# Substitutions in a minibinder against a bacterial response regulator domain

The target is a bacterial protein containing a response regulatory domain.

Target sequence: MKNIVVCIGNGLLSEAIIKMLQNSGEFKPFRVLIQKKSNIANDCEALSADILLLDVSYASGTTMETRLKEVKQVREKIPPCKLVMLCDENSAPDIAREVANAKKDGLIDAFFYSSVTEKYLTAALASL

The starting binder has 64 residues: SSKEEFEEAQRQQVRKYLLDMTGAKSVEDWTEADRKEIREWIKEVEKNGRVSPAELKVMKGFVQ

A model of the two together, with the target as the first chain:
Amino acid sequence: MKNIVVCIGNGLLSEAIIKMLQNSGEFKPFRVLIQKKSNIANDCEALSADILLLDVSYASGTTMETRLKEVKQVREKIPPCKLVMLCDENSAPDIAREVANAKKDGLIDAFFYSSVTEKYLTAALASL
Amino acid sequence: SSKEEFEEAQRQQVRKYLLDMTGAKSVEDWTEADRKEIREWIKEVEKNGRVSPAELKVMKGFVQ
């Protein structure tokens, strides 16, 4: 069973993903809130995260610039932790290109568009 | 079947990924320069192991 830290700014989406992961029986999900004082790398270390799932948007706590700094810190602190971004291609098309390039450049391990089905996302995360 | 549904979903994810990397709106819009760029990207991820063999096979299928 894998520990997955979920840090998604959209509260409704975050709750849906947590429930999906719990129902799969393959993950132990931990929700982490986007907060000024929190350090996502410290949270991932404390929770023994195998996977970190982040959303990316233009919102100040979830911008691509912010998320890249966070995933760099996690990679440095917890090298085995898989780094995954959830991208909303409908609201931020240039963000989708940046996320794709981050995957290509090895800054993250995987990404998914928010339009994917729960079945596909669960199976793909399990295979990391 | 659910296997076929999963494979189709994976193919669509890879398609979207490659379109976003090239900036193209459809596979039909790829130039030979775009295909060459994708092949170089495939070589890079194959060498560094950043994609699964199944995902790699799908990526290669788009530029054959």
């Amino acid at each position: 069973m894998k520990n997955i830290v979920v840090c998604i700014g959209n509260g409704l989406l975050s709750e849906a993903i947590i429930k999906m992961l719990q129902n799969s029986g393959e993950f132990k999900p931990f929700r982490v809130l986007i907060q000024k004082k929190s350090n996502i790398a410290n949270d991932c270390e404390a929770l023994s995260a195998d996977i970190l799932l982040l959303d990316v948007s233009y919102a100040s706590g979830t911008t691509m610039e912010t998320r890249l700094k966070e995933v760099k810190q996690v990679r440095e602190k917890i090298p085995p932790c898989k780094l995954v971004m959830l991208c909303d291609e409908n609201s931020a098309p240039d963000i989708a290109r940046e996320v794709a390039n981050a995957k290509k450049d090895g800054l993250i391990d995987a990404f998914f568009y928010s339009s994917v089905t729960e079945k596909y996302l669960t199976a793909a995360l399990a295979s990391l | 079947s659910s296997k076929e549904e999963f494979e189709e979903a994976q193919r669509q994810q890879v398609r979207k990924y490659l379109l976003d990397m090239t900036g193209a709106k459809s596979v039909e819009d790829w130039t030979e320069a775009d295909r060459k760029e994708i092949r170089e990207w495939i070589k890079e991820v194959e060498k560094n192991g950043r994609v699964s063999p199944a995902e790699l096979k799908v990526m290669k299928g788009f530029v054959q």

The site spans the target's helix carrying Arg97, Ala100, Lys103 and Lys104, the strand from Phe111 to Tyr113, and the helix carrying Tyr120 and Ala123. All structures here are computed, and effects on binding are judged from those models, without measurement. Each mutant alters the baseline, the best binder up to that point.

## 1. M21R

Met21, in the binder's first helix, hydrogen-bonds through its backbone to target Arg97. The M21R mutant's predicted grip is looser than before. No reliable pose emerges, perhaps because the added positive charge faces target Arg97 and Lys104.

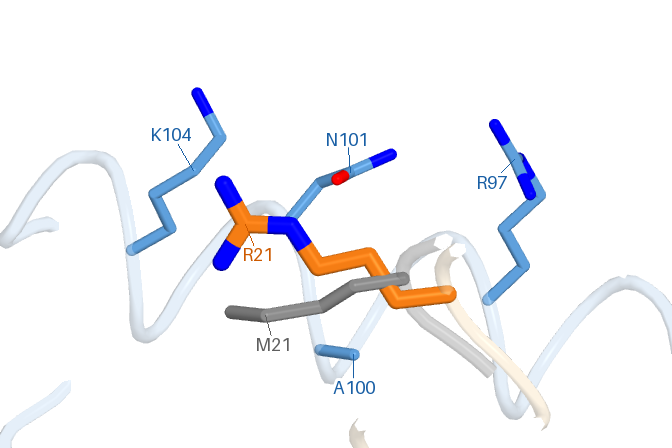
M21R on the baseline pose near Arg97 and Lys104, with the old side chain gray, the new orange and target residues blue. These views use one predicted model apiece and draw its polar contacts as dashes; the text follows the consensus of the predictions, so the two can differ.

## 2. K16E and E55Q

Binder Lys16 rests on target Tyr113, while Glu55, in the third helix, forms a salt bridge with target Lys103. Predicted affinity decreases sharply. The model cannot place this mutant with confidence; either the charge reversal or the neutralized bridge could be responsible.

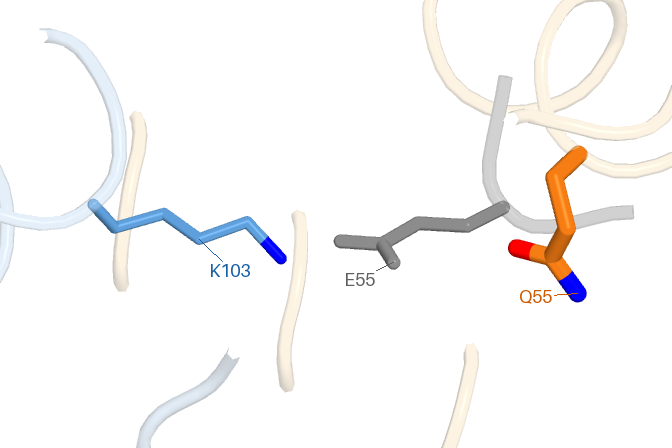
E55Q on the baseline pose, beside target Lys103.

## 3. F6M and E55K

Binder Phe6, early in the first helix, lies against target Tyr120 and Ala123, and Glu55 pairs with target Lys103. Set against the baseline, modelled binding is far inferior. The pose is uncertain. Lysine facing lysine should repel, though the methionine may contribute too.

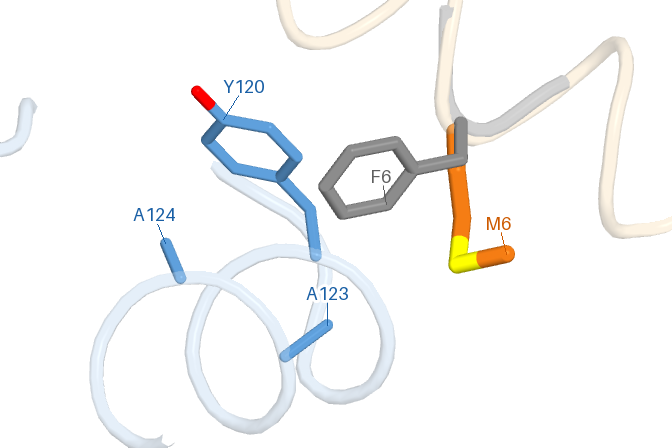
F6M on the baseline pose, near target Tyr120 and Ala123.

## 4. F6L and Q10E

Binder Phe6 and Gln10, a turn apart, both touch target Tyr120. This mutant is predicted to bind better and becomes the baseline. Leu6 keeps target Tyr120 and Ala123 and adds Lys119, while Glu10 stays on Tyr120. Binder Lys16 gains a salt bridge to target Glu89 and a backbone hydrogen bond to Tyr113, though binder Met21 loses its bond to Arg97. The helix may sit more snugly, but neither substitution can be credited alone.

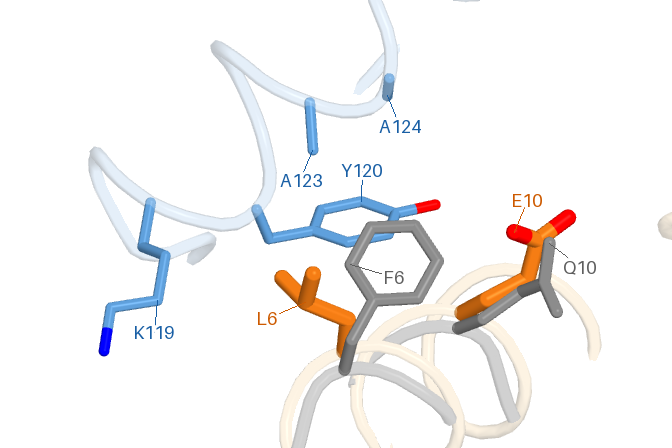
F6L and Q10E with target Lys119, Tyr120, Ala123 and Ala124.

## 5. V51I

Val51, in a binder loop, only grazes target Lys103. With V51I the computed grip loosens. Isoleucine makes no lasting contact with the target, and so small a contact change does not explain the decline.

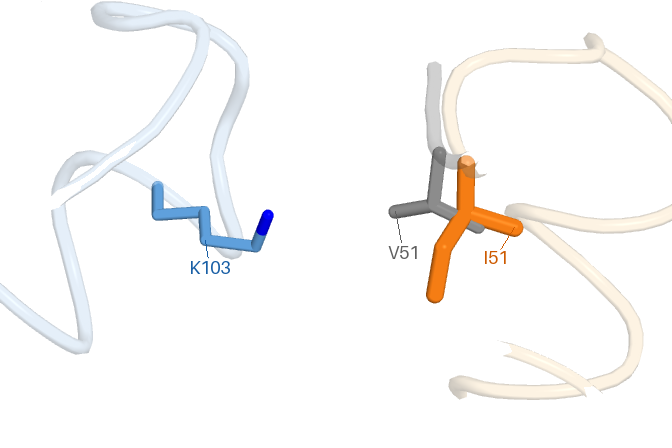
V51I beside target Lys103.

## 6. L6W and Q13F

Binder Leu6 covers target Lys119, Tyr120 and Ala123; Gln13, midway along the helix, nestles among target Phe112, Tyr113, Val116 and Tyr120. Expected affinity falls steeply. No dependable complex results, suggesting that at least one bulky ring has too little room.

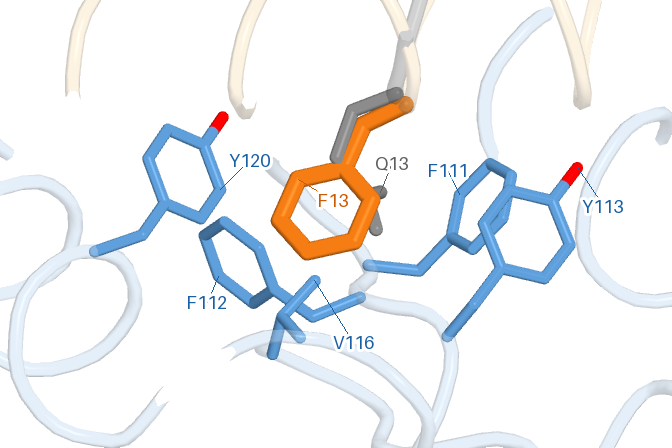
Q13F on the baseline pose, among target Phe112, Tyr113, Val116 and Tyr120.

## 7. K16W

Binder Lys16 bridges to target Glu89, hydrogen-bonds to Ser115, and both packs against and bonds to Tyr113. The mutant's predicted binding proves far inferior. Its placement is unreliable, plausibly because tryptophan adds bulk and cannot pair with the acid.

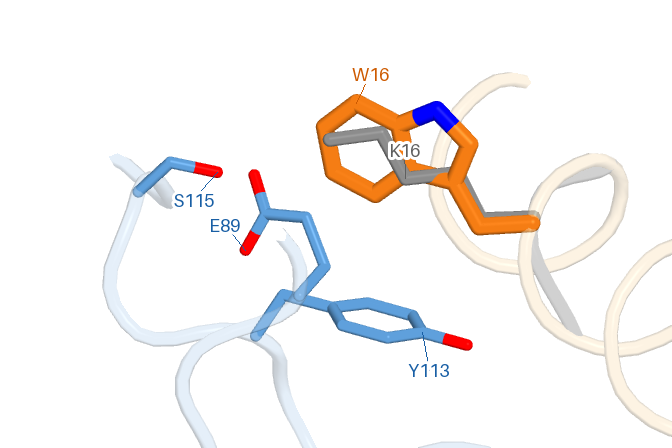
K16W with target Glu89, Tyr113 and Ser115.

## 8. Y17F

Binder Tyr17, in the first helix, lies across target Ala100, Lys103 and Phe111, its backbone bonded to Tyr113. Next to the baseline, Y17F is predicted to bind much worse. The model finds no convincing pose. Only a hydroxyl is removed, and the contacts do not explain the loss.

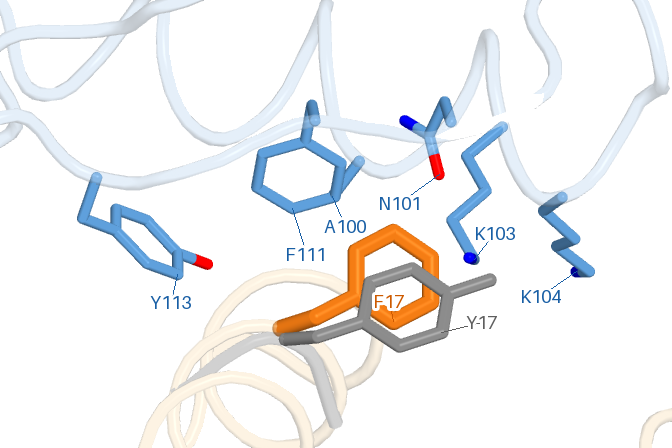
Y17F on the baseline pose, near target Ala100, Lys103 and Phe111.

## 9. W41Y

Trp41, in the binder's second helix, leans on target Lys104 and hydrogen-bonds to its backbone. The modelled grip becomes much tighter, and W41Y is carried forward. Tyrosine keeps the packing without the bond. Binder Tyr17 and Arg50 gain hydrogen bonds to the target backbone at Lys104 and Lys103 respectively, and binder Asp20 reaches target Arg97. The smaller ring probably lets its neighbors approach this helix end.

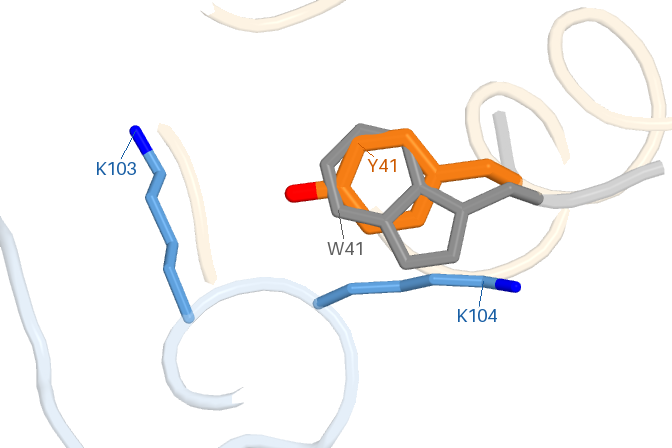
W41Y with target Lys103 and Lys104.

## 10. Q13N

Binder Gln13 now hydrogen-bonds to the backbone of target Phe111 and touches Phe112, Tyr113 and Tyr120. Computed affinity decreases with Q13N. Asparagine retains only the two tyrosines, apparently being too short to bond to the strand. Binder Tyr17 also loses its bond to target Lys104, which binder Glu37 now touches.

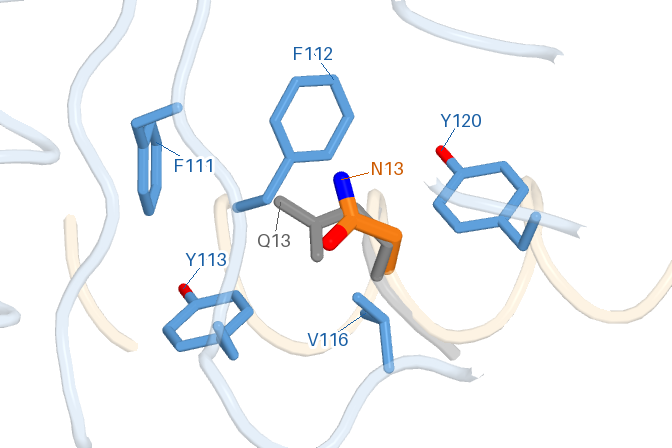
Q13N with target Phe111, Phe112, Tyr113 and Tyr120.

## 11. E44K and S52P

Neither Glu44, in the binder's second helix, nor its loop residue Ser52 has a stable target contact. Predicted binding is inferior to the baseline's. Lys44 bonds to the target's Lys104 backbone and Pro52 touches target Leu128. Binder Arg50, however, trades its bonds to the Lys103 and Lys104 backbone for a salt bridge with target Asp109, close to positively charged target Arg75. Binder Tyr17 loses its Lys104 bond too. The new contacts seem to displace more useful ones.

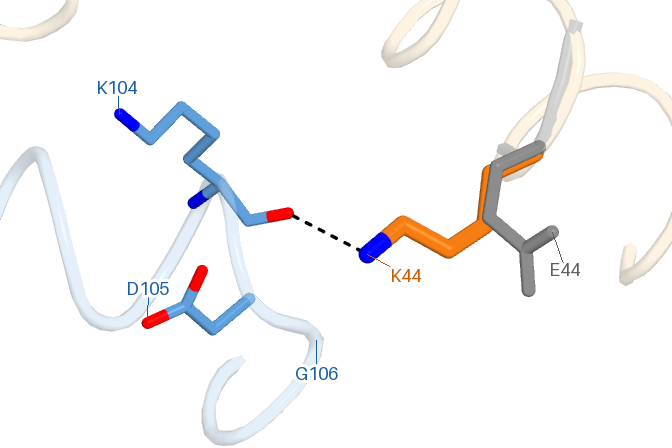
E44K near target Lys104, Asp105 and Gly106, with the baseline laid onto the mutant's pose.

## 12. Y17F

With Tyr41 in the binder, Tyr17 has its earlier contacts plus the hydrogen bond to the target's Lys104 backbone. Y17F is predicted to bind about as well as the baseline, which stays unchanged. Phenylalanine keeps everything except that bond. The hydroxyl thus looks dispensable here, unlike in mutant 8, so tolerance may depend on the surrounding residues.

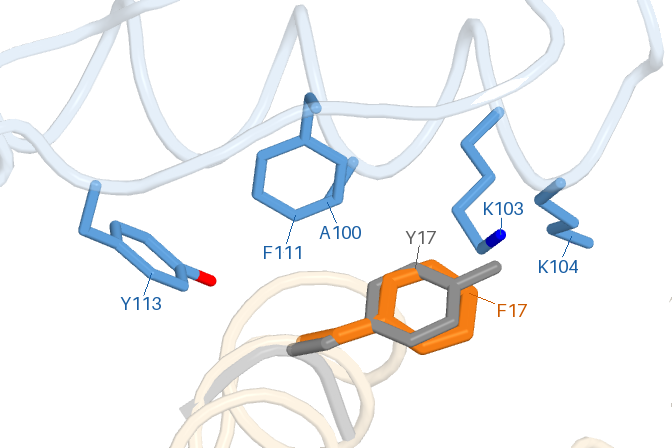
Y17F with target Ala100, Lys103, Lys104, Phe111 and Tyr113.

## 13. E5Q

Glu5, near the binder's N-terminus, forms a salt bridge with target Lys119. The expected grip is essentially no tighter or looser, and Glu5 stays. Glutamine has no persistent contact, suggesting that this peripheral bridge contributes little.

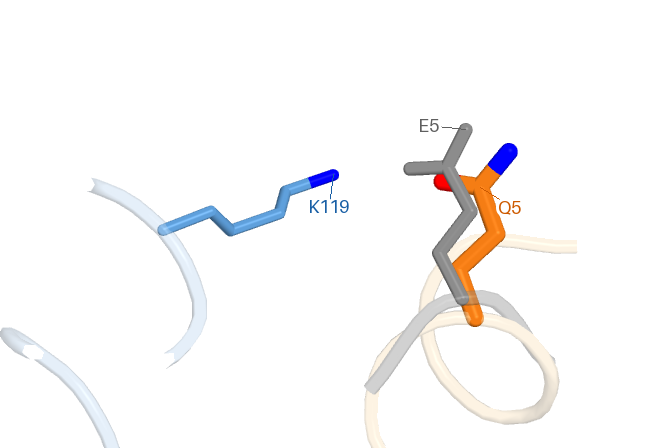
E5Q beside target Lys119.

## 14. M21V

Binder Met21 now rests against target Lys104. Predicted affinity increases with M21V, which joins the baseline. Valine touches both target Ala100 and Lys104, although binder Asp20 leaves target Ala96. A compact, nonpolar side chain seems to suit the small alanine and the lysine's aliphatic stem.

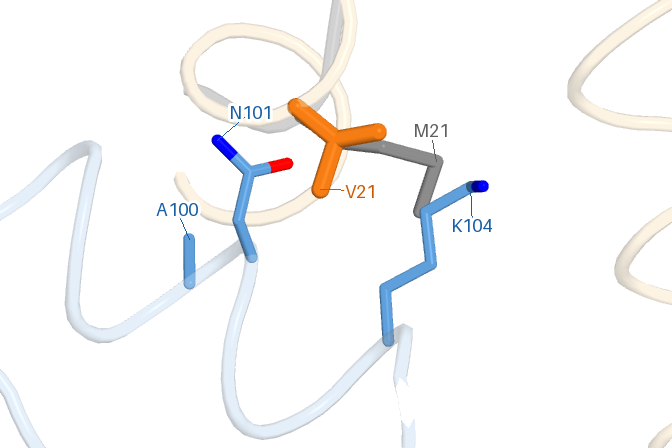
M21V with target Ala100, Asn101 and Lys104.

## 15. E10P and E55D

Binder Glu10 lies on target Tyr120, and Glu55 bridges to target Lys103. Modelled binding is far inferior. No trustworthy pose remains: proline may distort the first helix, and aspartate may fall short of the lysine.

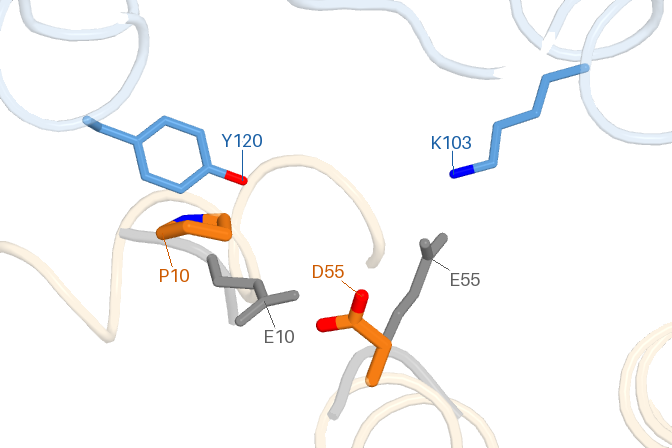
E10P and E55D on the baseline pose, with target Tyr120 and Lys103.

## 16. E55D

This mutant changes only binder Glu55, the partner of target Lys103. It is predicted to bind much worse than the baseline. Aspartate holds no contact, and binder Gln13 slips from target Phe111 and Phe112 toward Val116. The charge is unchanged, so reach appears essential, and this substitution could by itself account for mutant 15.

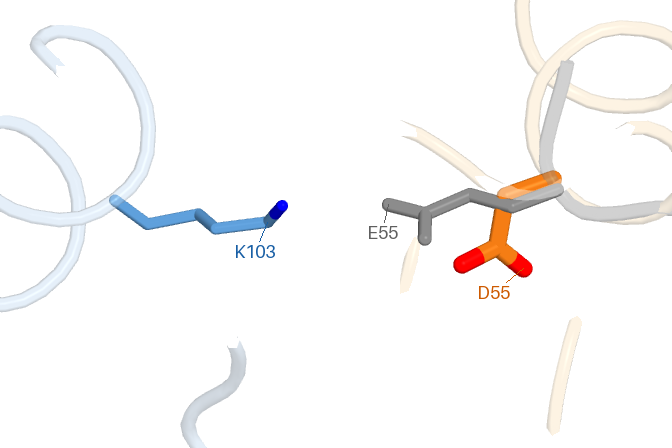
E55D beside target Lys103.

## 17. Y17L

Binder Tyr17 covers target Ala100, Lys103 and Phe111 and bonds to Lys104 and Tyr113. With Y17L the computed grip is far looser. Leucine keeps the packing partners but neither bond, and binder Gln13 loses target Phe111 and Phe112. Since phenylalanine is tolerated alongside binder Tyr41, the aromatic ring probably helps position the helix.

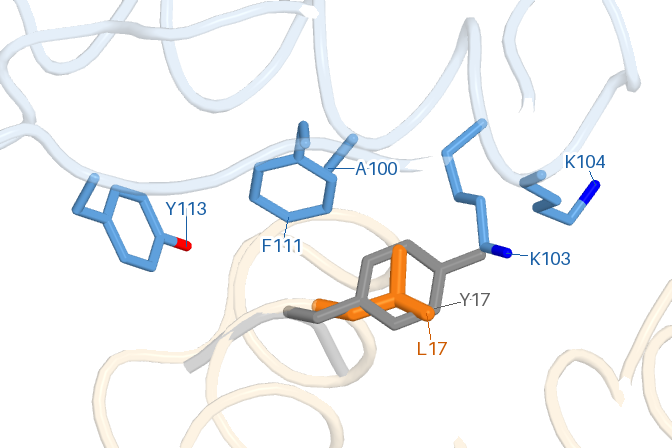
Y17L with target Ala100, Lys103, Lys104, Phe111 and Tyr113.

## 18. L6F and V21Q

Binder Leu6 meets target Lys119, Tyr120 and Ala123, while Val21 meets Ala100 and Lys104. Predicted affinity drops greatly. The pose is doubtful. Both replacements are larger and glutamine is polar, but their effects cannot be separated.

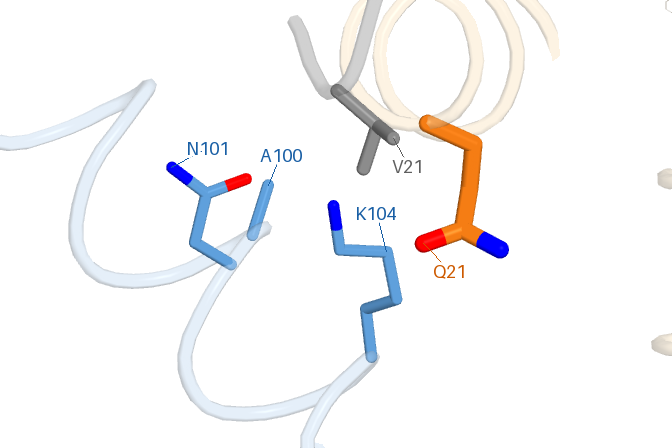
V21Q on the baseline pose, near target Ala100, Asn101 and Lys104.

## 19. K16S and D20F

Binder Lys16 pairs with target Glu89 and bonds to Tyr113; Asp20, a turn later, touches target Arg97 and also bonds to Tyr113. Computed binding is far inferior to the baseline's. Ser16 merely touches Tyr113, while Phe20 spreads over target Glu89, Pro93, Ala96, Arg97 and Tyr113. The salt bridge and both hydrogen bonds disappear, as does binder Tyr17's bond to Tyr113. Wider packing seems a poor substitute for this polar network.

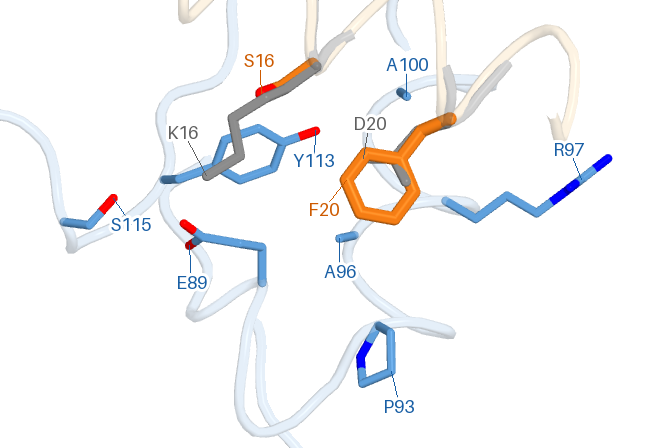
K16S and D20F with target Glu89, Pro93, Ala96, Arg97 and Tyr113.

## What the target favors

The best design is mutant 14, carrying F6L, Q10E, M21V and W41Y. It has a confidently modelled interface and is predicted to bind far better than the starting binder.

Final sequence: SSKEELEEAERQQVRKYLLDVTGAKSVEDWTEADRKEIREYIKEVEKNGRVSPAELKVMKGFVQ

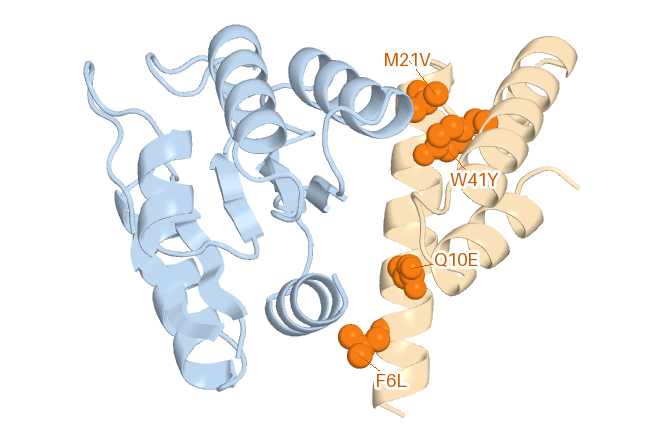
The final complex, with the target pale blue, the binder pale orange and the substituted side chains as orange spheres.

Along the binder's first helix, the predictions favor glutamine at 13 to reach the target's Phe111 backbone, an aromatic ring at 17 over Ala100 and Phe111, and compact valine at 21. Lys16 and Asp20 supply the binder's polar network around target Glu89 and Tyr113. Leucine at 6 and glutamate at 10, favored as a pair, cover target Tyr120.

Around target Lys103 and Lys104, the models prefer tyrosine to tryptophan at binder position 41, Arg50 bonded to the target backbone, and a full-length glutamate at 55. The bridge from binder Glu5 appears optional.

The predictions argue against shortening binder residues 13 or 55, leucine at 17, tryptophan at 16, arginine at 21 and isoleucine at 51. They also caution against gaining new contacts at the cost of the established polar ones.